A histidine on a loop of the target, a DUF6894 domain-containing protein from Microvirga, lay where the heavy and light chains of an antibody Fv met. Beside it ran a strand edge and a hydrophobic patch.

Target sequence: MRYYFHLVSDQTQFLDHTGLDIPDLATAKDEVQNTLAQLRRTMDDVEDWAGWRLEVVSSEGSLLCSVSLMATVH

Starting Fv: VH: EVQLVESGGGLVQPGGSLRLSCAASGFSIGITNMHWVRQAPGKGLEWVGALHYLGATDYNSNLKSRFTISRDTSKNTVYLQMNSLRAEDTAVYYCARELVIYLGKASEYWGQGTLVTVSS VL: DIQMTQSPSSLSASVGDRVTITCRASESVSDYLSWYQQKPGKAPKLLIYNADSLASGVPSRFSGSGSGTDFTLTISSLQPEDFATYYCKQYYDLPWTFGQGTKVEIK

Backbone model:
Amino acid sequence: MRYYFHLVSDQTQFLDHTGLDIPDLATAKDEVQNTLAQLRRTMDDVEDWAGWRLEVVSSEGSLLCSVSLMATVH
Amino acid sequence: EVQLVESGGGLVQPGGSLRLSCAASGFSIGITNMHWVRQAPGKGLEWVGALHYLGATDYNSNLKSRFTISRDTSKNTVYLQMNSLRAEDTAVYYCARELVIYLGKASEYWGQGTLVTVSS
Amino acid sequence: DIQMTQSPSSLSASVGDRVTITCRASESVSDYLSWYQQKPGKAPKLLIYNADSLASGVPSRFSGSGSGTDFTLTISSLQPEDFATYYCKQYYDLPWTFGQGTKVEIK
């Protein structure tokens, strides 16, 4: 199935118009988790990424999950 | 400011190989989708492929076996490796940053292109 | 692949004219359609995205309409700088496909 991986905040939307062809949602969530550390490093400052989230969206436009880039750092 | 600069174009013989580079500045390629689009002289636009910011690639099916897109995030650069080149691959090759919306402003950036000529 | 058919292939118009260019998809692309302007020797420039939304810095004389399979780009009052080639692009499904282009020439 094709899933779309939007990077969004209140001010900015990096909407994924390309998407990825992935077998199922569980695998799509694994892709997100595998890349979170790289995405955070690509973002220069933790303060700049406050309020940012990665949204996994179906081909029909349904929000399937949302992961904050300010994930727990405890 | 956002900039995209393609390089590596030139004259190559049929069956040859060439690697194009797209150097990005003003944004990180690690958080945006990047595309290659080509235009044969006097012709329309043809999508070549994309590099998803999560790292996966997709290609126009006509080109899939011969073209490979990769990146080096430390250099903020996207590559197009072209192999087994044919005369019909002669075109200006553009890289483009996929649409971004910031403060209600939508923008899409393209480089000025690099010419690849495949001729014997 | 979703085929995009633009009409007309070329047109001649005068400054001040209302210009309409159409684009038809071989299957529904919802509202995932964009319009580009290209001048000789330059890269395409985004005008319209999501069928009807104006890109940043684009003059309000440009407008887009349609959804599904039938789309229209309109220039309400043609200006000298608008003489160019125009392309539609669907981004509903891969591969992304462009119309063949419409050349707008001075009459």

All structures and binding outcomes here were computed, and none was measured. Numbering is sequential along each chain, and the starting Fv served as the first lead.

Light-chain W96Y replaced a tryptophan resting against target H17. The variant's predicted interaction kept the strength of the current lead, which stayed in place. The tyrosine hydrogen-bonded to the backbone of target H17 and T18, but heavy-chain H35 lost its bond to T18, so gains and losses may have cancelled.

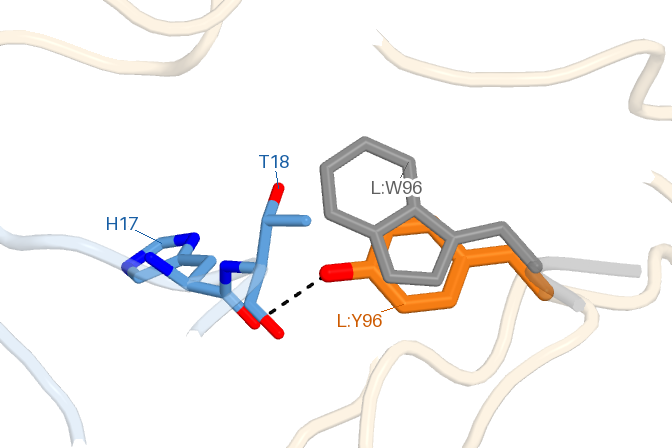
Light-chain W96Y beside target H17 and T18, with the old side chain gray, the new one orange and target residues blue. Only one of the repeated predictions is pictured each time, with dashes for its possible hydrogen bonds; some don't hold up in repeat predictions, and the text doesn't count them.

Light-chain Y91M changed another aromatic neighbour of target H17. The computed outcome was a gain in binding, and the variant became the current lead. Methionine touched the same histidine, so the contacts alone did not explain the gain.

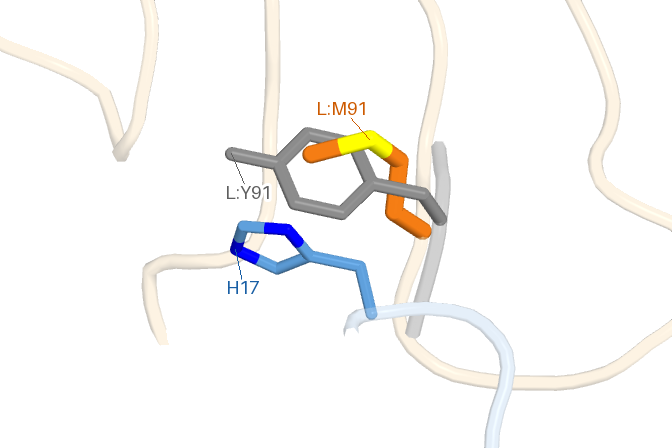
Light-chain Y91M beside target H17.

Heavy-chain H52F replaced a histidine that hydrogen-bonded to target D16 and nestled among F5, T18, G19 and L20. The model said this greatly weakened the interface, and it could not place the variant reliably. Phenylalanine cannot make that bond and may have crowded the site.

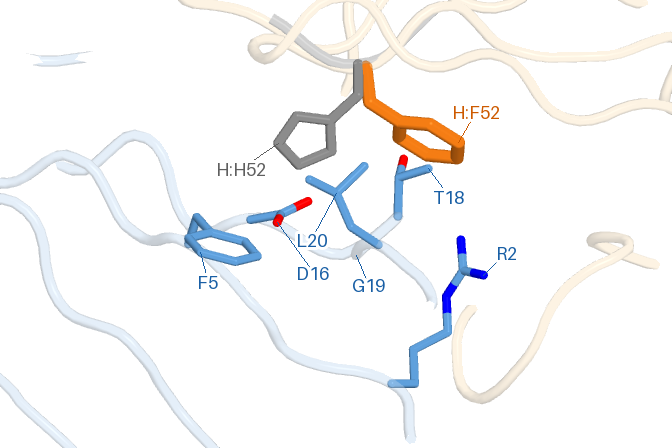
Heavy-chain H52F, laid onto the earlier design's pose, among target F5, D16, T18, G19 and L20.

Heavy-chain D58Y removed an aspartate that formed a salt bridge with target R2. With it, the binder was predicted to bind more tightly, and the replacement was kept. The tyrosine lay against target T18 and hydrogen-bonded to the D21 backbone, while heavy-chain N33 and E98 gained contacts with T18. A ring with a polar tip probably suited this surface better than a charge.

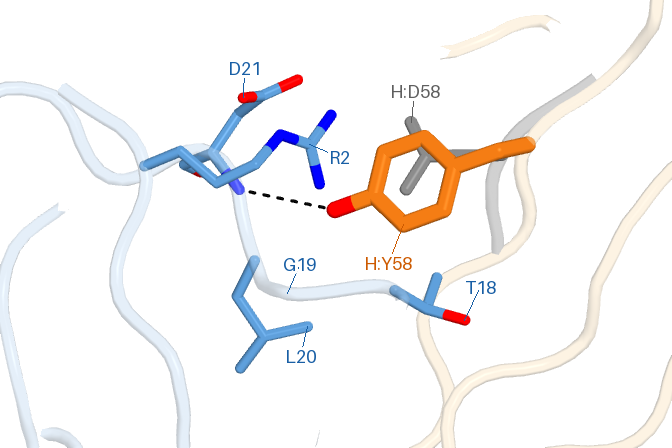
Heavy-chain D58Y with target R2, T18 and D21.

Heavy-chain L103I altered a leucine that touched target Q11 and paired with its backbone. The modelled interaction lost strength against the current lead. Isoleucine kept those contacts, but heavy-chain Y102 slipped off target Q11 and heavy-chain N33 off target T18. Branching nearer the backbone may have shifted the loop.

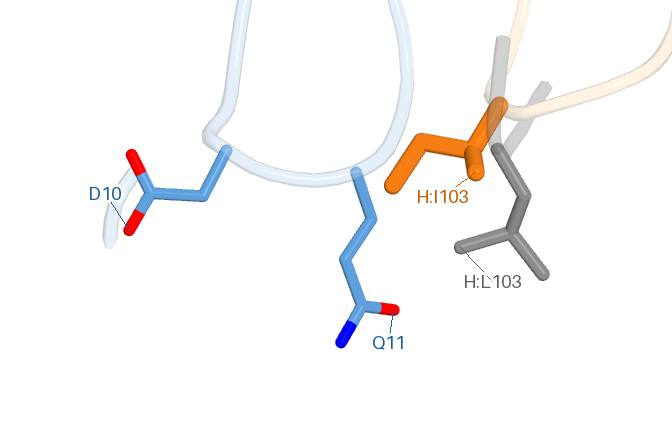
Heavy-chain L103I beside target D10 and Q11.

Heavy-chain V100A, I101L and L103I, along target F14, Q13 and Q11 respectively, came with light-chain W96F at target H17. The predicted outcome was a loss of binding. Backbone pairing survived, while heavy-chain L101 turned to target L15 and light-chain F96 to target T18. L103I, unfavorable alone, may have contributed.

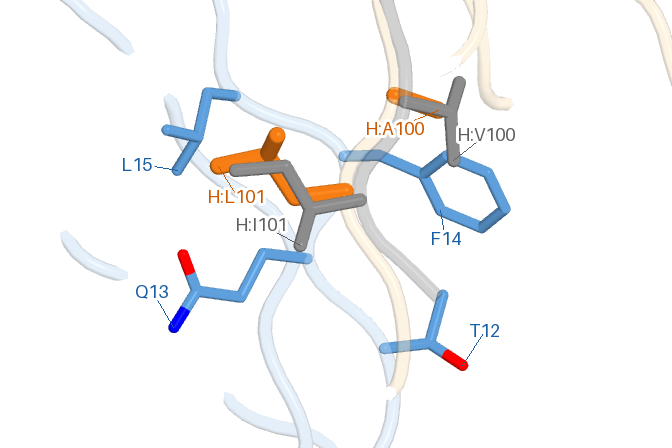
Heavy-chain I101L and V100A along target T12 to L15.

Heavy-chain H52N, E98L and V100T were combined with light-chain W96Q. The histidine had bonded to target D16 and the glutamate to target H17 and T18, while the valine touched target F14 and the tryptophan target H17. In the model, the set weakened the interface severely, leaving no trustworthy bound structure. Disrupted hydrogen bonding was a plausible cause, though no replacement could be singled out.

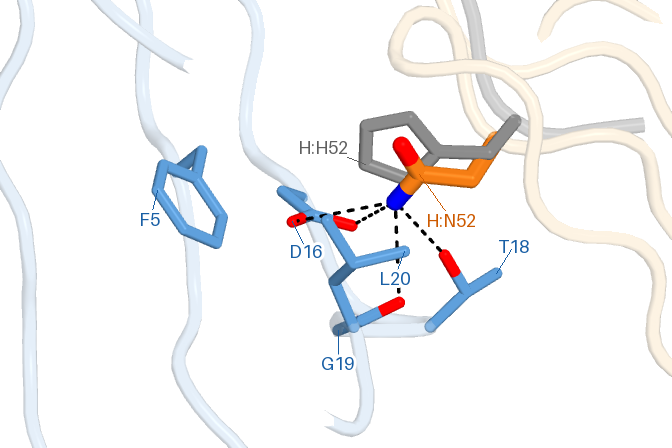
Heavy-chain H52N with target F5, D16, T18 and L20.

Heavy-chain L54T, Y58T and E98W joined light-chain W96L. The leucine had covered target F5, L20 and T35, and the others had engaged target H17, T18 and D21 between them. The binder was expected to bind less tightly. Heavy-chain T54 retained only target T35, and the other new residues made no lasting contact, which suggested a looser hold on both the patch and the loop.

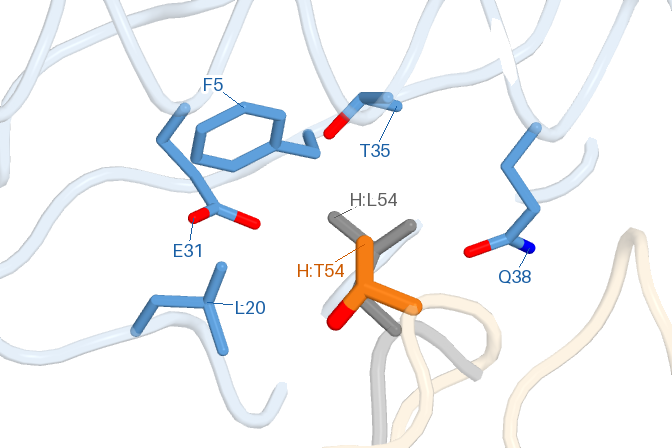
Heavy-chain L54T near target F5, L20 and T35.

Heavy-chain I31Y enlarged a residue seated against target L7, F14 and W49. The computed interaction matched the strength of the current lead, which was retained. Tyrosine exchanged target F14 for L39, apparently an even hydrophobic trade.

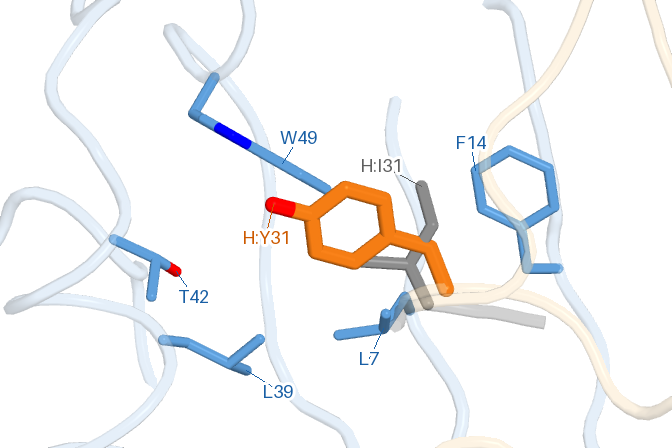
Heavy-chain I31Y among target L7, F14, L39 and W49.

Heavy-chain L54V, A56S and V100I came with light-chain V29I. The heavy-chain residues had, in order, covered the patch around target F5, grazed target L20 and touched target F14; the light-chain valine had no stable contact. The predicted outcome was no real change in binding, and the set was not kept. Heavy-chain V54 lost target F5 while heavy-chain Y58 gained target L20, perhaps in compensation.

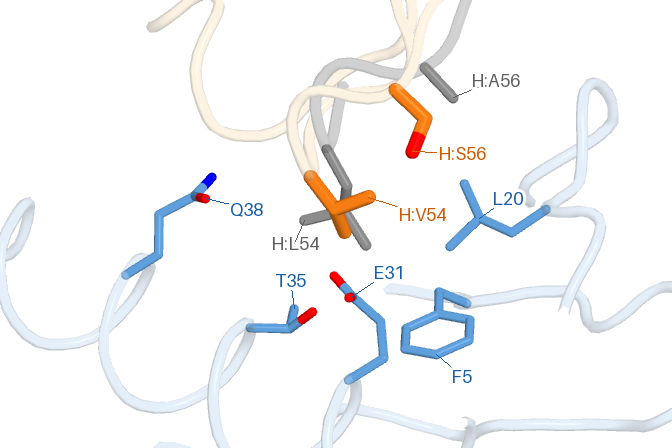
Heavy-chain L54V and A56S near target F5, L20 and T35.

Heavy-chain I31L and L54S changed residues on the hydrophobic patch, while heavy-chain E98S and L99W in the same variant changed neighbours of target H17. The model said the combination weakened the interface. Heavy-chain L31 added target T42 and heavy-chain W99 settled against H17, but neither serine made firm contact. Losing the leucine's packing and the glutamate's hydrogen bonds probably outweighed the additions.

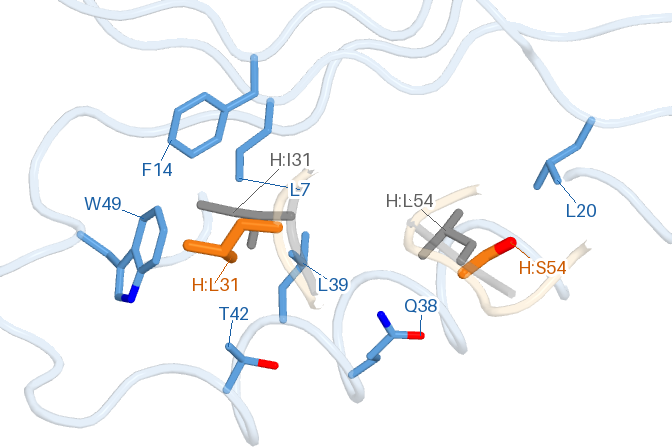
Heavy-chain I31L and L54S with target L7, F14, L20, T42 and W49.

Another variant carried heavy-chain T32I and V100L at target F14, L54Y at target F5, L20 and T35, and I101Q where the backbone paired with target Q13. The binder was predicted to bind far less tightly. The tyrosine and glutamine found hydrogen bonds to target E31 and H17 respectively, but backbone pairing with target Q13 and Q11 vanished. New side-chain bonds seemed a poor substitute for that pairing.

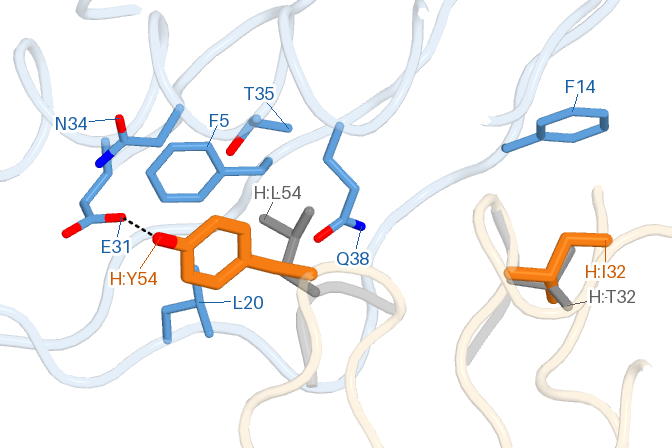
Heavy-chain L54Y and T32I with target F14, L20, E31, N34 and T35.

Heavy-chain Y58E put an acid in place of the ring that contacted target T18 and D21. The variant's modelled interaction lost strength against the current lead. The salt bridge to target R2 returned and the tyrosine's contacts disappeared. Both acids tried here thus trailed tyrosine, possibly because water competes strongly for charged groups.

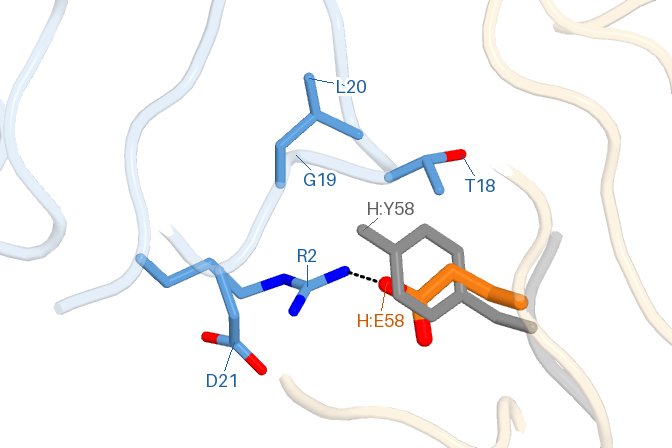
Heavy-chain Y58E with target R2, T18 and D21.

Heavy-chain Y53L, T57P and L103E accompanied light-chain D31S. The tyrosine had touched target F5 and L7 and bonded to the F5 backbone, the leucine had held target Q11, and the others lacked lasting contacts. The computed outcome was a large loss of binding. Heavy-chain L53 reached only target D16, and heavy-chain E103 kept just its backbone pairing. Losing the tyrosine anchor was a likely cause, although the proline could also have distorted the loop.

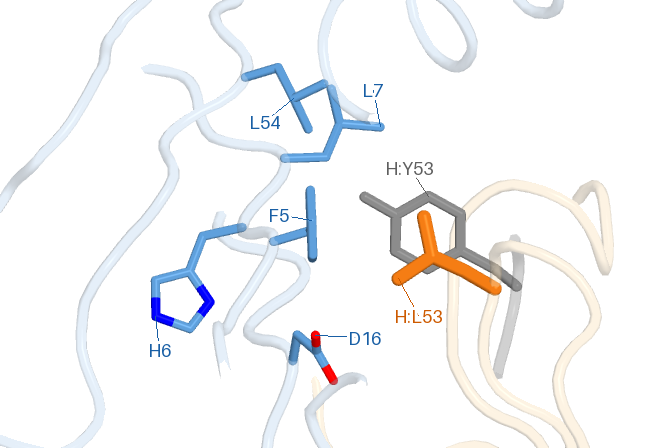
Heavy-chain Y53L near target F5, L7 and D16.

Heavy-chain L54V and A56D, both beside target L20, were joined by light-chain M91Y and W96F, both at target H17. The model said these strengthened the interface, and the variant became the current lead. Heavy-chain D56 and Y58 now pressed against target L20, and heavy-chain Y53 reached target L39. The restored light-chain Y91 touched H17, which light-chain F96 only brushed. Closer packing around L20 may have helped, but no replacement was isolated, including the reversal of the earlier favorable Y91M.

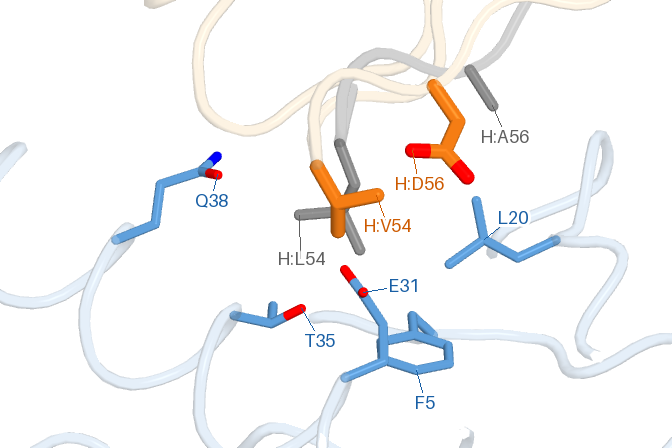
Heavy-chain L54V and A56D near target F5, L20 and T35.

Heavy-chain V100M and L103T, at target F14 and Q11, came with light-chain Y91T at target H17 and Y92F, which grazed target Y4. With these, the binder was expected to bind much less tightly. Heavy-chain T103 still bonded to Q11 but no longer backbone to backbone, light-chain T91 scarcely reached H17, and packing on target T18 thinned. Several anchors probably loosened together.

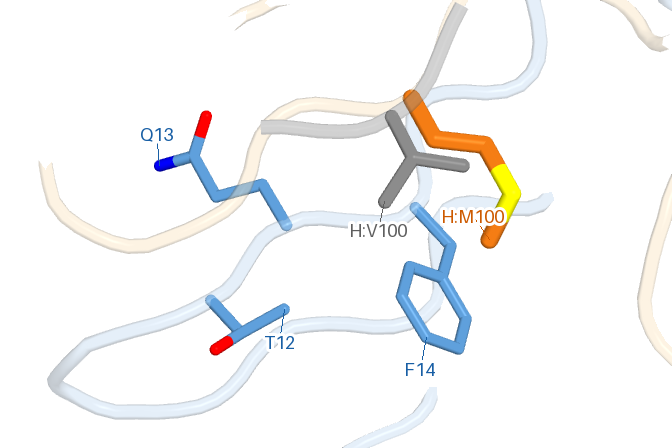
Heavy-chain V100M beside target T12, Q13 and F14.

Heavy-chain Y102F removed the hydroxyl from a ring lying on target Q11. The predicted interaction kept the strength of the current lead, which stayed unchanged. Phenylalanine made the same contact, suggesting that the hydroxyl contributed little.

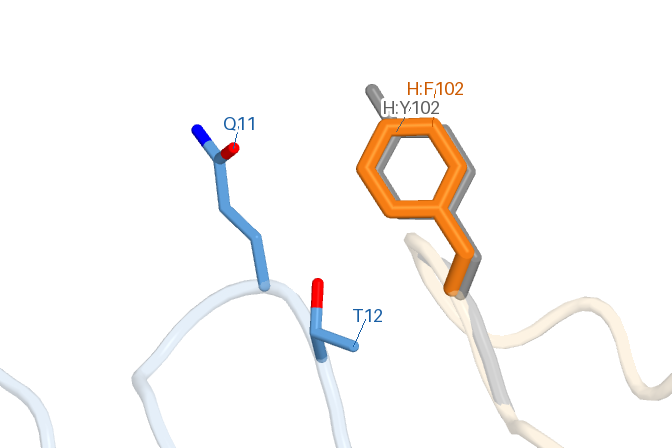
Heavy-chain Y102F beside target Q11 and T12.

The best design overall differed from the start by heavy-chain L54V, A56D and D58Y and light-chain W96F. Its interface was modelled with confidence, and its predicted binding was far better than that of the starting Fv.

Final Fv: VH: EVQLVESGGGLVQPGGSLRLSCAASGFSIGITNMHWVRQAPGKGLEWVGALHYVGDTYYNSNLKSRFTISRDTSKNTVYLQMNSLRAEDTAVYYCARELVIYLGKASEYWGQGTLVTVSS VL: DIQMTQSPSSLSASVGDRVTITCRASESVSDYLSWYQQKPGKAPKLLIYNADSLASGVPSRFSGSGSGTDFTLTISSLQPEDFATYYCKQYYDLPFTFGQGTKVEIK

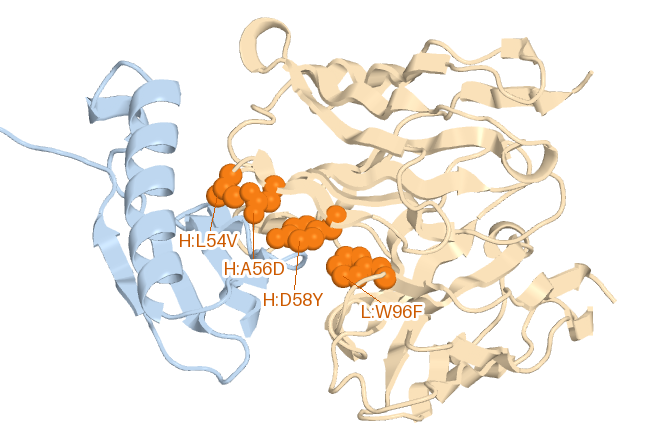
The whole final complex, with the target pale blue, the binder pale orange and side chains that differ from the start as orange spheres.

Taken together, the predictions favored a polar grip on the target loop from D16 to T18, supplied by heavy-chain N33, H35, H52 and E98. Phenylalanine at heavy-chain 52 was very costly by itself. Heavy-chain E98 sat near the like charge of target D16, yet every variant replacing it fared worse, always with other replacements present. At heavy-chain 58, tyrosine was preferred to an acid aimed at target R2. Against target H17, light-chain 91 accepted methionine or tyrosine, and only aromatic residues at light-chain 96 appeared in variants that held or gained ground.

On the hydrophobic patch, the predictions favored tyrosine at heavy-chain 53, leucine or valine at 54, and isoleucine or tyrosine at 31. Along the strand edge, they favored backbone pairing of heavy-chain I101 and L103 with target Q13 and Q11, with leucine kept at 103 and either tyrosine or phenylalanine at 102. They argued against breaking that pairing, placing small polar residues at heavy-chain 54, or stripping hydrogen bonds from the target loop, though much of this evidence came from combined replacements.